# Shaping a minibinder against a bovine galectin

The target is a bovine galectin, a member of a family of sugar-binding proteins. The site considered here is a patch of strands and loops that mixes polar, charged and hydrophobic side chains.

Target sequence: MDCSPPGSSVHRISQPNPYQQSVSLAVGFMVKIMGNLESSCGKNPELVVDFCTGIEEDSDIAFHFRVYTNSMVVMNSFQKGGWQEEKRMFSDPFMPGQPFELRFLVLENEYKVFVNNESFCQFAHRLPLQSVKMLKVKGDTVLTSVDTF

The starting design, a helical minibinder of 70 residues: MTIAEELEKIKAEIIAEFEKTNDFKKAYRQMERLAEVADRPDATESDTELFHAILRELNQYLREKRAAQQ

Structure prediction before any mutation:
Amino acid sequence: MDCSPPGSSVHRISQPNPYQQSVSLAVGFMVKIMGNLESSCGKNPELVVDFCTGIEEDSDIAFHFRVYTNSMVVMNSFQKGGWQEEKRMFSDPFMPGQPFELRFLVLENEYKVFVNNESFCQFAHRLPLQSVKMLKVKGDTVLTSVDTF
Amino acid sequence: MTIAEELEKIKAEIIAEFEKTNDFKKAYRQMERLAEVADRPDATESDTELFHAILRELNQYLREKRAAQQ
Repeated sequence: MDCSPPGSSVHRISQPNPYQQSVSLAVGFMVKIMGNLESSCGKNPELVVDFCTGIEEDSDIAFHFRVYTNSMVVMNSFQKGGWQEEKRMFSDPFMPGQPFELRFLVLENEYKVFVNNESFCQFAHRLPLQSVKMLKVKGDTVLTSVDTF
Repeated sequence: MTIAEELEKIKAEIIAEFEKTNDFKKAYRQMERLAEVADRPDATESDTELFHAILRELNQYLREKRAAQQ
């Protein structure tokens, strides 16, 4: 029997309810998310952005972008019930309690990610970009806006 | 060596190397070593919590060092 507590918080939907928006990606498509990360109960805030193939909880996730503030940023895909190879960034540009601007630019071979107008990272497409149907934003954030272009 | 002991050892090595080299990019690259240890199948929830705590300490340390060079 596995006695380790699972890392199930990665898959858990927490309050408040996540922001969700139907999207159709193409090369040049951009998402801009404005908000502020808020600590609660002395915990470090987290932010999750998912580019999903559907609205269901078990839908594939073409691009999972998760911020563990002051720790790291992780990126992955979720395919056929399983997480794939994790990509990590250890330079965390998010400052809790301050406004942030997060942009995702869809390019031919990758998503390009900008934080506060600076290039931060990229994530190569693992699922066809055309398979993405839903943007979800969740975590310890107060969203000011979510804009698509 | 336990996972926790390995994590603490790697943290100390990253700090010592940074004090010698003042190389921010290298310090961030070395943090992957922490993630490799934390990814072991026998890592407990406590080990994962320590991993994140160590990353937070290192990020704070490096932010302070960078600010001091401005």

On the target, Tyr68, Ser71, Met72 and Arg88 lie in strands, while Asn44, Thr69, Asn70 and Phe90 lie in loops. The binder faces them with its second and third helices. Each round makes one or more substitutions in the current lead, meaning the best binder design so far. All structures and effects described here come from computational prediction, and none has been checked by experiment.

## The two helices facing the site

What happens when E45I and H52L are made together in helix 3? The binder's Glu45 has no steady contact with the target, while its His52 rests against target Tyr68 and hydrogen-bonds to target Ser71.

The predicted effect is strongly negative, and the starting design remains the current lead. The variant cannot be placed on the target with confidence, so there are no new contacts to read. Leucine cannot form the histidine's hydrogen bond, which is a plausible cause, although the two substitutions are not tested apart.

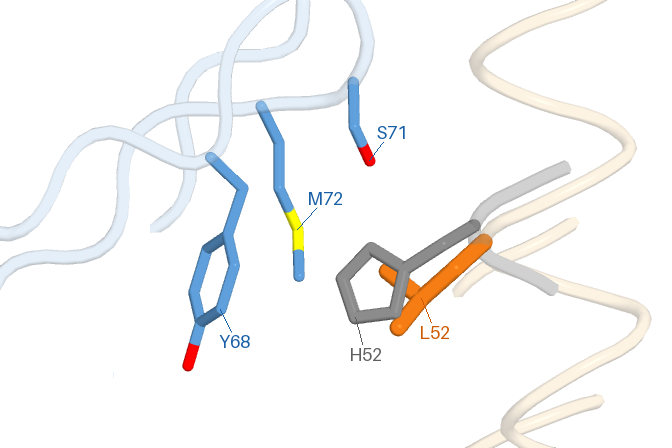
H52L is shown with the old side chain in gray, the new one in orange, and target Tyr68, Ser71 and Met72 in blue. Throughout, dashed lines are the polar contacts of just the one model drawn; some don't hold up in repeat predictions, and the text doesn't count them.

How does helix 2 respond to E32W with A35D? The binder's Glu32 forms a salt bridge with target Arg88 and leans on target Phe90, and its Ala35 sits against both.

The predicted effect is again strongly negative, and the pair is dropped. No reliable arrangement of the complex emerges. Tryptophan replaces a salt bridge with bulk, and aspartate brings a charge up against an aromatic ring, so either could be responsible.

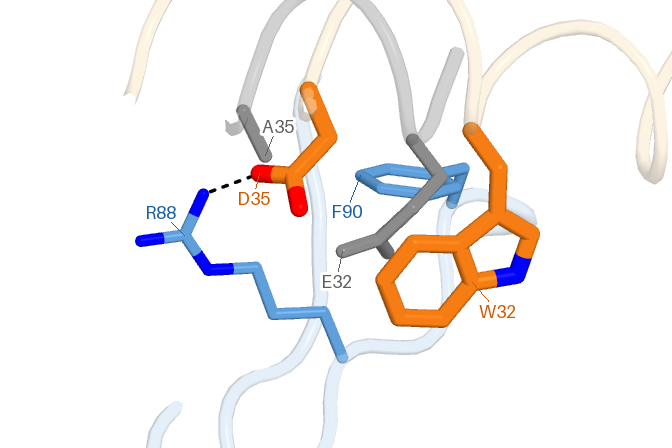
E32W and A35D appear beside target Arg88 and Phe90.

What does Y28K do on its own? The binder's Tyr28, also in helix 2, lies against target Phe90 and Ser91.

The predicted effect is positive, and this variant becomes the current lead. The new Lys28 hydrogen-bonds to the backbone of target Phe90. Elsewhere, binder Asn59 stops packing against target Asn70, and binder Arg63 loses its hydrogen bond to that residue. A flexible side chain whose amine can reach the backbone seems to suit this spot better than a ring, even with those losses.

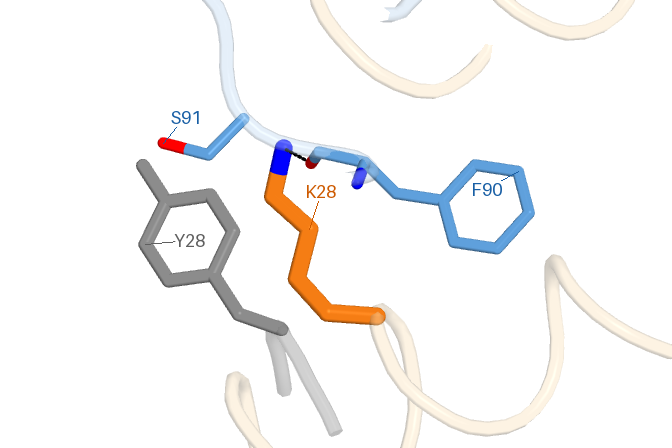
Y28K is drawn with target Phe90 and Ser91.

What follows from combining E19N, E32N and D42E? The binder's Glu19 in helix 1 and Asp42 in a loop make no lasting target contact, whereas its Glu32 pairs with target Arg88 and touches target Phe90.

The predicted effect is negative, so the current lead stands. The new Asn32 still touches Phe90, but the salt bridge is gone. Taking an acidic partner from Arg88 without supplying another may be the cost, though the other two substitutions could contribute.

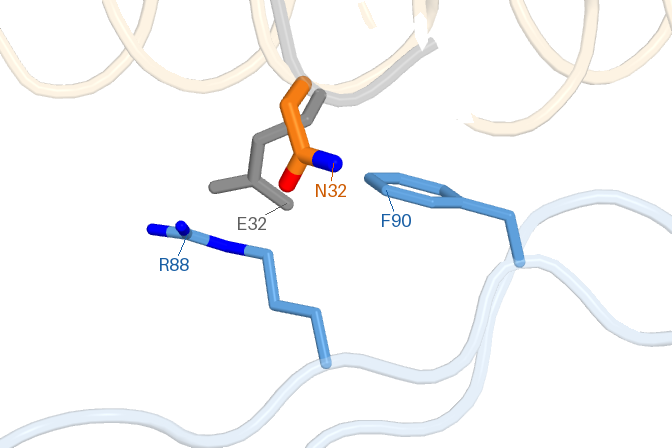
E32N is seen next to target Arg88 and Phe90.

## Helix 3 and the loop before it

What comes of N59T in helix 3? The binder's Asn59 hydrogen-bonds to the backbone of target Asn70 and Ser71.

This single substitution has a strongly negative predicted effect and is discarded. The prediction no longer settles on a binding position. Threonine is polar too, but it is shorter and branches close to the helix, so it probably cannot reproduce the amide's bonds. Hydrogen bonds to a backbone demand a particular reach and angle.

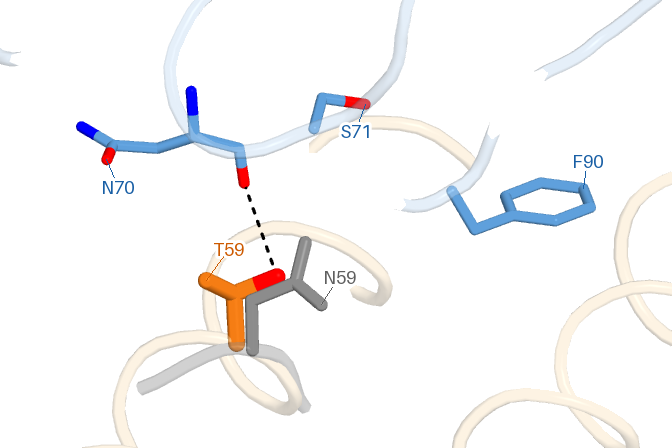
N59T is shown with target Asn70, Ser71 and Phe90.

How do I10L, K28R and L55A fare together? The binder's Ile10 in helix 1 has no steady target contact, and its Lys28 bonds to the backbone of target Phe90. Its Leu55, in helix 3, nestles against target Ser71, Met72 and Phe90.

Their predicted effect is strongly negative, and none is kept. With no trustworthy complex to inspect, the likeliest explanation is that alanine leaves a hollow where leucine joined several target residues. The arginine, or a change within the binder's own fold, may also matter.

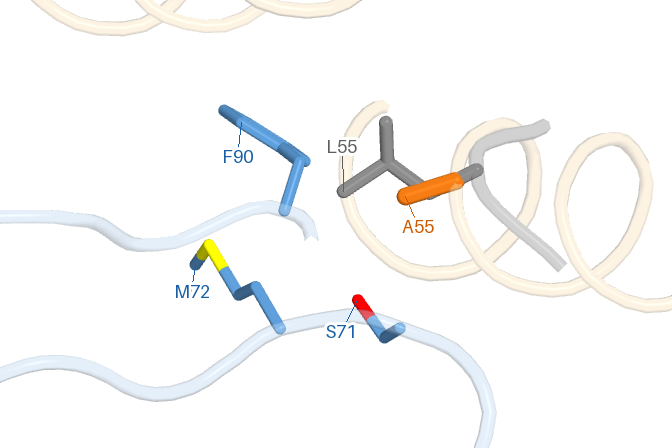
L55A appears with target Ser71, Met72 and Phe90.

What about L55V, accompanied by A35D and E45R? The binder's Leu55 touches target Ser71, Met72 and Phe90, its Ala35 meets target Arg88 and Phe90, and its Glu45 has no regular partner on the target.

Here too the predicted effect is strongly negative, leaving the current lead in place. The binder's position becomes uncertain. Valine keeps the hydrophobic character but loses reach, and A35D has already featured in one large setback, so there are at least two reasonable suspects.

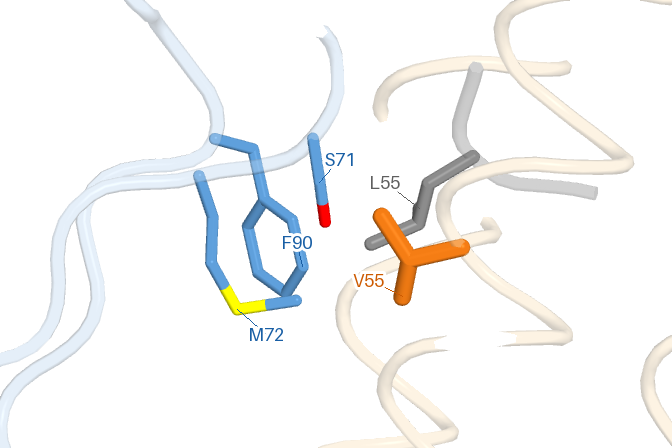
L55V is drawn against target Ser71, Met72 and Phe90.

Does R40H make a difference? The binder's Arg40 lies in the loop between helices 2 and 3, without a steady target contact.

The predicted effect is neutral, and the substitution is not carried forward. Histidine finds no target partner either, which suggests that the interface does not depend on a full positive charge here.

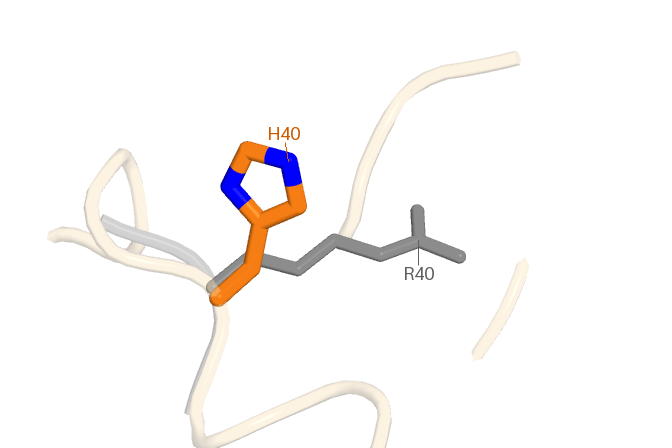
R40H is shown with no target residue near enough to draw.

And what if the same loop arginine gives way to a hydrophobic side chain, as in R40M?

The prediction is essentially unchanged, so the binder keeps Arg40. Methionine also forms no lasting contact. Three quite different side chains behave alike, probably because none engages the target.

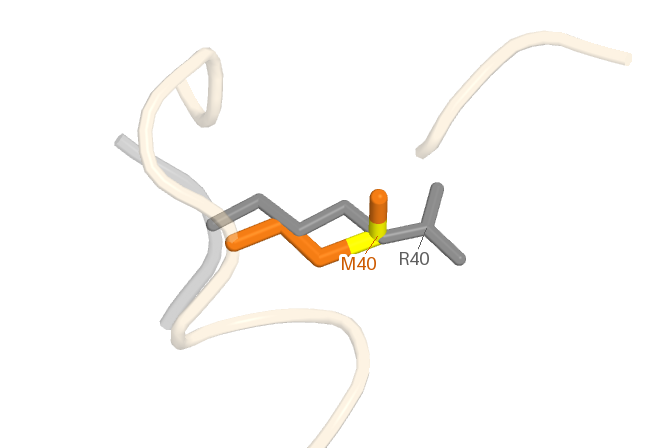
R40M is pictured without target residues, as none lies close enough.

What is the result of E45R, F51D and L55A, all in helix 3? The binder's Glu45 holds no steady contact, its Phe51 lies against target Met72, and its Leu55 spans target Ser71, Met72 and Phe90.

The result is a strongly negative predicted effect, and the set is abandoned. No dependable docking is found. Both of the binder's hydrophobic contacts with Met72 are altered at once, one to a charge and one to a methyl group, which likely strips away that packing. The share due to each substitution is unknown.

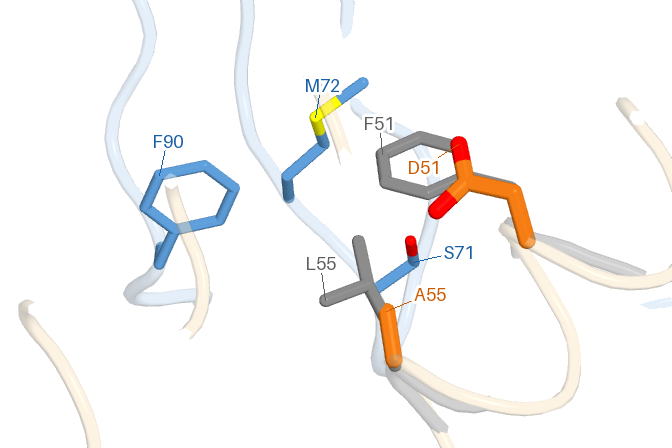
F51D and L55A are shown near target Ser71, Met72 and Phe90, with the variant laid onto the earlier design's pose.

How does T48L play out? The binder's Thr48 sits early in helix 3 and has no consistent contact with the target.

Its predicted effect is neutral, and the threonine stays. Leucine gains no steady contact, so the extra hydrophobic surface apparently goes unused.

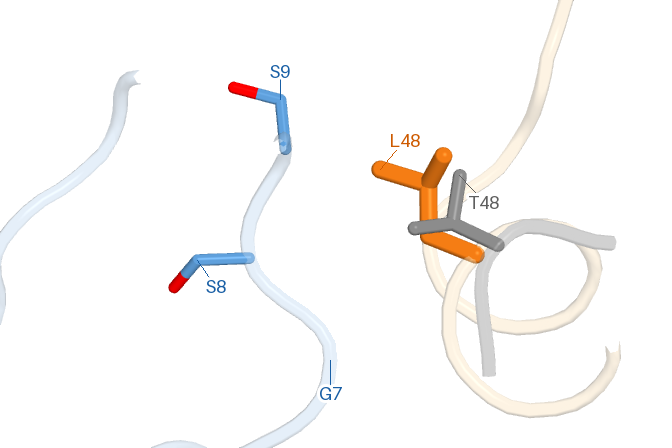
T48L is drawn with target Gly7, Ser8 and Ser9.

What do A35W, L55V and N59Y do in combination? The binder's Ala35 touches target Arg88 and Phe90, its Leu55 touches target Ser71, Met72 and Phe90, and its Asn59 bonds to the target backbone at Asn70 and Ser71.

The predicted effect is negative by a wide margin, and the current lead is retained. The variant has no convincing placement. Two large rings may crowd places that held smaller residues, while valine may underfill the leucine's space, but the round cannot separate these causes.

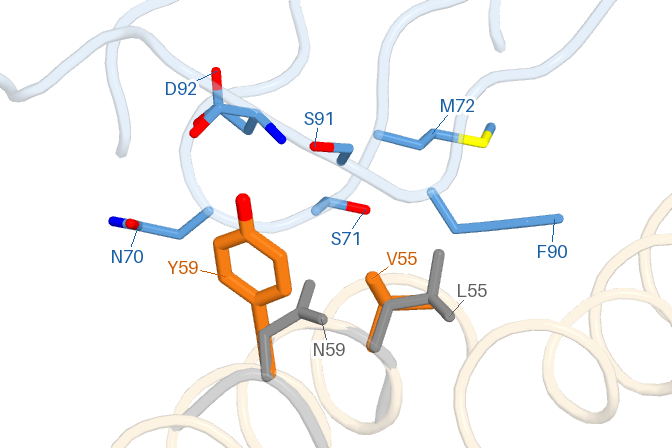
L55V and N59Y, with the variant overlaid on the earlier design's pose, appear among target residues including Asn70, Ser71, Met72 and Phe90.

## Helix 2 opposite target Arg88

What happens when E32N is paired with E36D? The binder's Glu32 has its salt bridge to target Arg88 and its contact with target Phe90. Its Glu36, one turn along helix 2, has no steady target contact.

The predicted effect is positive, and both substitutions enter the current lead. The new Asn32 hydrogen-bonds to Arg88 and still rests on Phe90, while the new Asp36 forms a salt bridge with Arg88. E32N was earlier part of a setback in which no new acid reached the arginine. The difference may be that Asp36 takes over the charge pairing, so the worth of one substitution can depend on its neighbors.

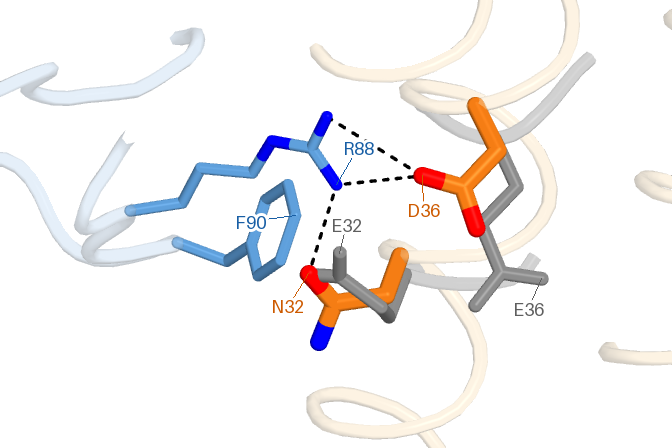
E32N and E36D are shown facing target Arg88 and Phe90.

Where do K25E, R29A and D39A take the design? All lie in helix 2, where the binder's Lys25 and Arg29 have no stable target contact. Its Asp39 forms a salt bridge with target Arg88 and also lies near the like charge of target Glu86.

Together they have a positive predicted effect, and all three are carried forward. The new Ala39 only grazes Arg88, and positions 25 and 29 still make no steady contact. Relief from repulsion by Glu86 may outweigh the lost salt bridge, now that binder Asp36 serves the arginine. Removing two positive charges from the helix could also contribute.

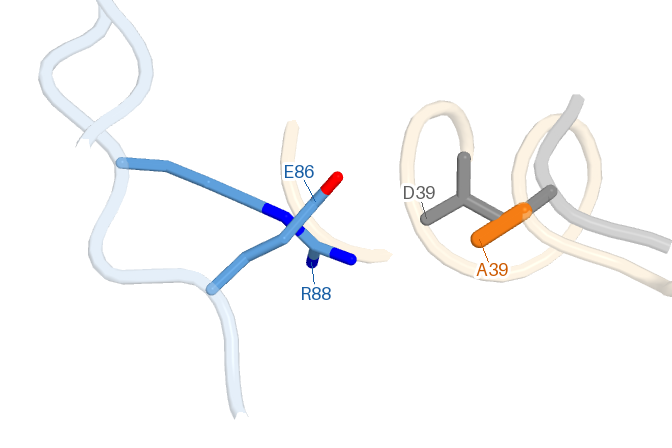
D39A is seen with target Glu86 and Arg88.

## Across the binding face and the outer surface

How does the design take N32L with R56L? The binder's Asn32 bonds to target Arg88 and touches target Phe90. Its Arg56, in helix 3, lies along target Asn44, Asn70 and Ser71 and hydrogen-bonds to the backbone of target Thr69.

The predicted effect is strongly negative, and neither is adopted. The complex cannot be modelled with confidence. Each leucine removes a hydrogen-bonding side chain from polar surroundings, which probably accounts for the loss, though either might dominate.

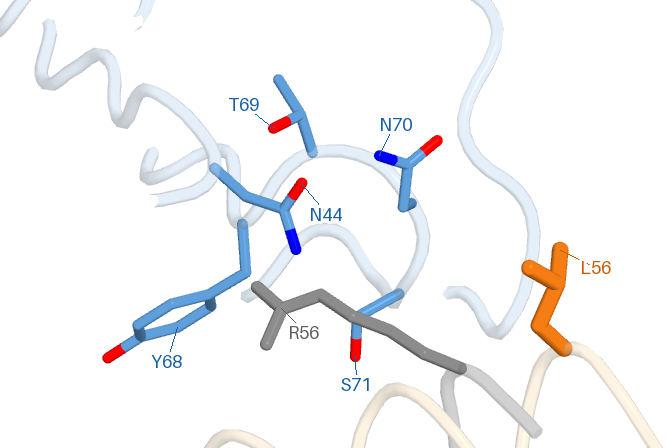
R56L is drawn with target Asn44, Tyr68, Thr69, Asn70 and Ser71.

What do K9A, E57S and A68E bring? The binder's Lys9 is in helix 1, its Glu57 and Ala68 are in helix 3, and none has a steady target contact.

The predicted effect is neutral, and the current lead is unchanged. The replacements make no lasting contacts either, so the interface seems indifferent to this reshuffling of charge.

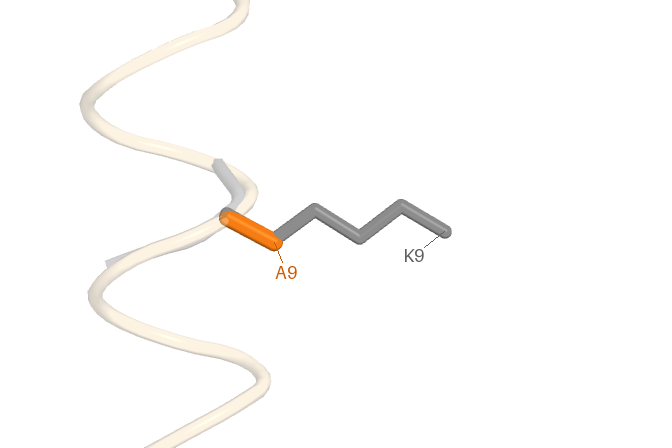
K9A is shown with no target residue within drawing range.

What happens with N32F and F51H? The binder's Asn32 engages target Arg88 and Phe90, and its Phe51 presses against target Met72.

The pair has a strongly negative predicted effect and is set aside. No credible bound arrangement remains. Phenylalanine cannot supply the hydrogen bond to Arg88, and histidine offers Met72 a smaller, more polar ring, so either mismatch could explain the outcome.

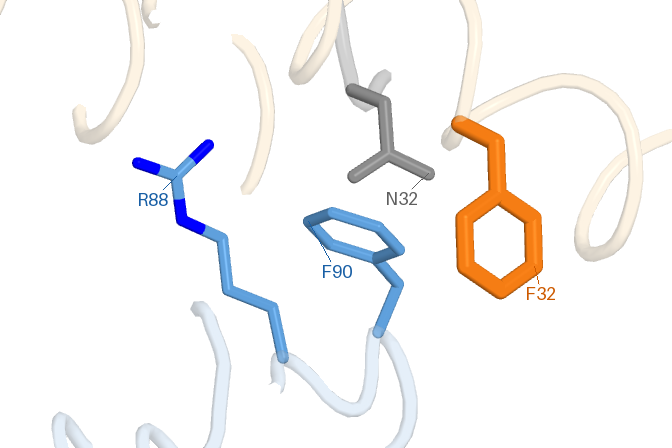
N32F appears beside target Arg88 and Phe90.

## The whole interface

The best design overall carries K25E, Y28K, R29A, E32N, E36D and D39A. It is predicted to be far better than the start, and its interface is modelled with confidence.

Final sequence: MTIAEELEKIKAEIIAEFEKTNDFEKAKAQMNRLADVAARPDATESDTELFHAILRELNQYLREKRAAQQ

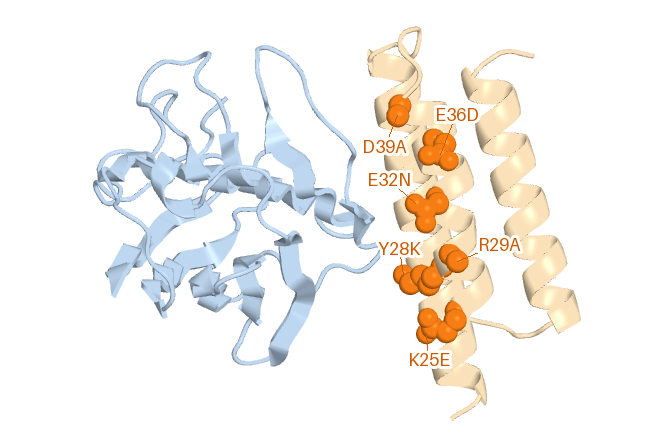
The whole final complex is shown with the target in pale blue, the binder in pale orange, and side chains that differ from the start as orange spheres.

The predictions favor a binder that surrounds target Phe90 and covers target Met72 with nonpolar side chains: Met31, a small Ala35, an aromatic Phe51 and a full-length Leu55. Of these binder residues, Met31 is never varied and the others change only in combinations, so their individual roles are inferred.

Along target Tyr68 to Ser71, the predictions favor hydrogen bonds from binder His52, Arg56 and Asn59, with the clearest evidence for the amide of Asn59. On helix 2, they favor Lys28 reaching the backbone of target Phe90, and Asn32 together with an acidic Asp36 engaging target Arg88. In that setting, a small neutral residue at binder position 39 appears to suit the neighborhood of target Glu86.

They disfavor combinations that shrink binder Leu55, make position 51 polar, put charge or bulk at position 35, or trade the hydrogen bonds at positions 32, 52 and 56 for hydrophobic side chains. Binder positions 9, 40, 48, 57 and 68 tolerate the substitutions tried, but offer no predicted gain.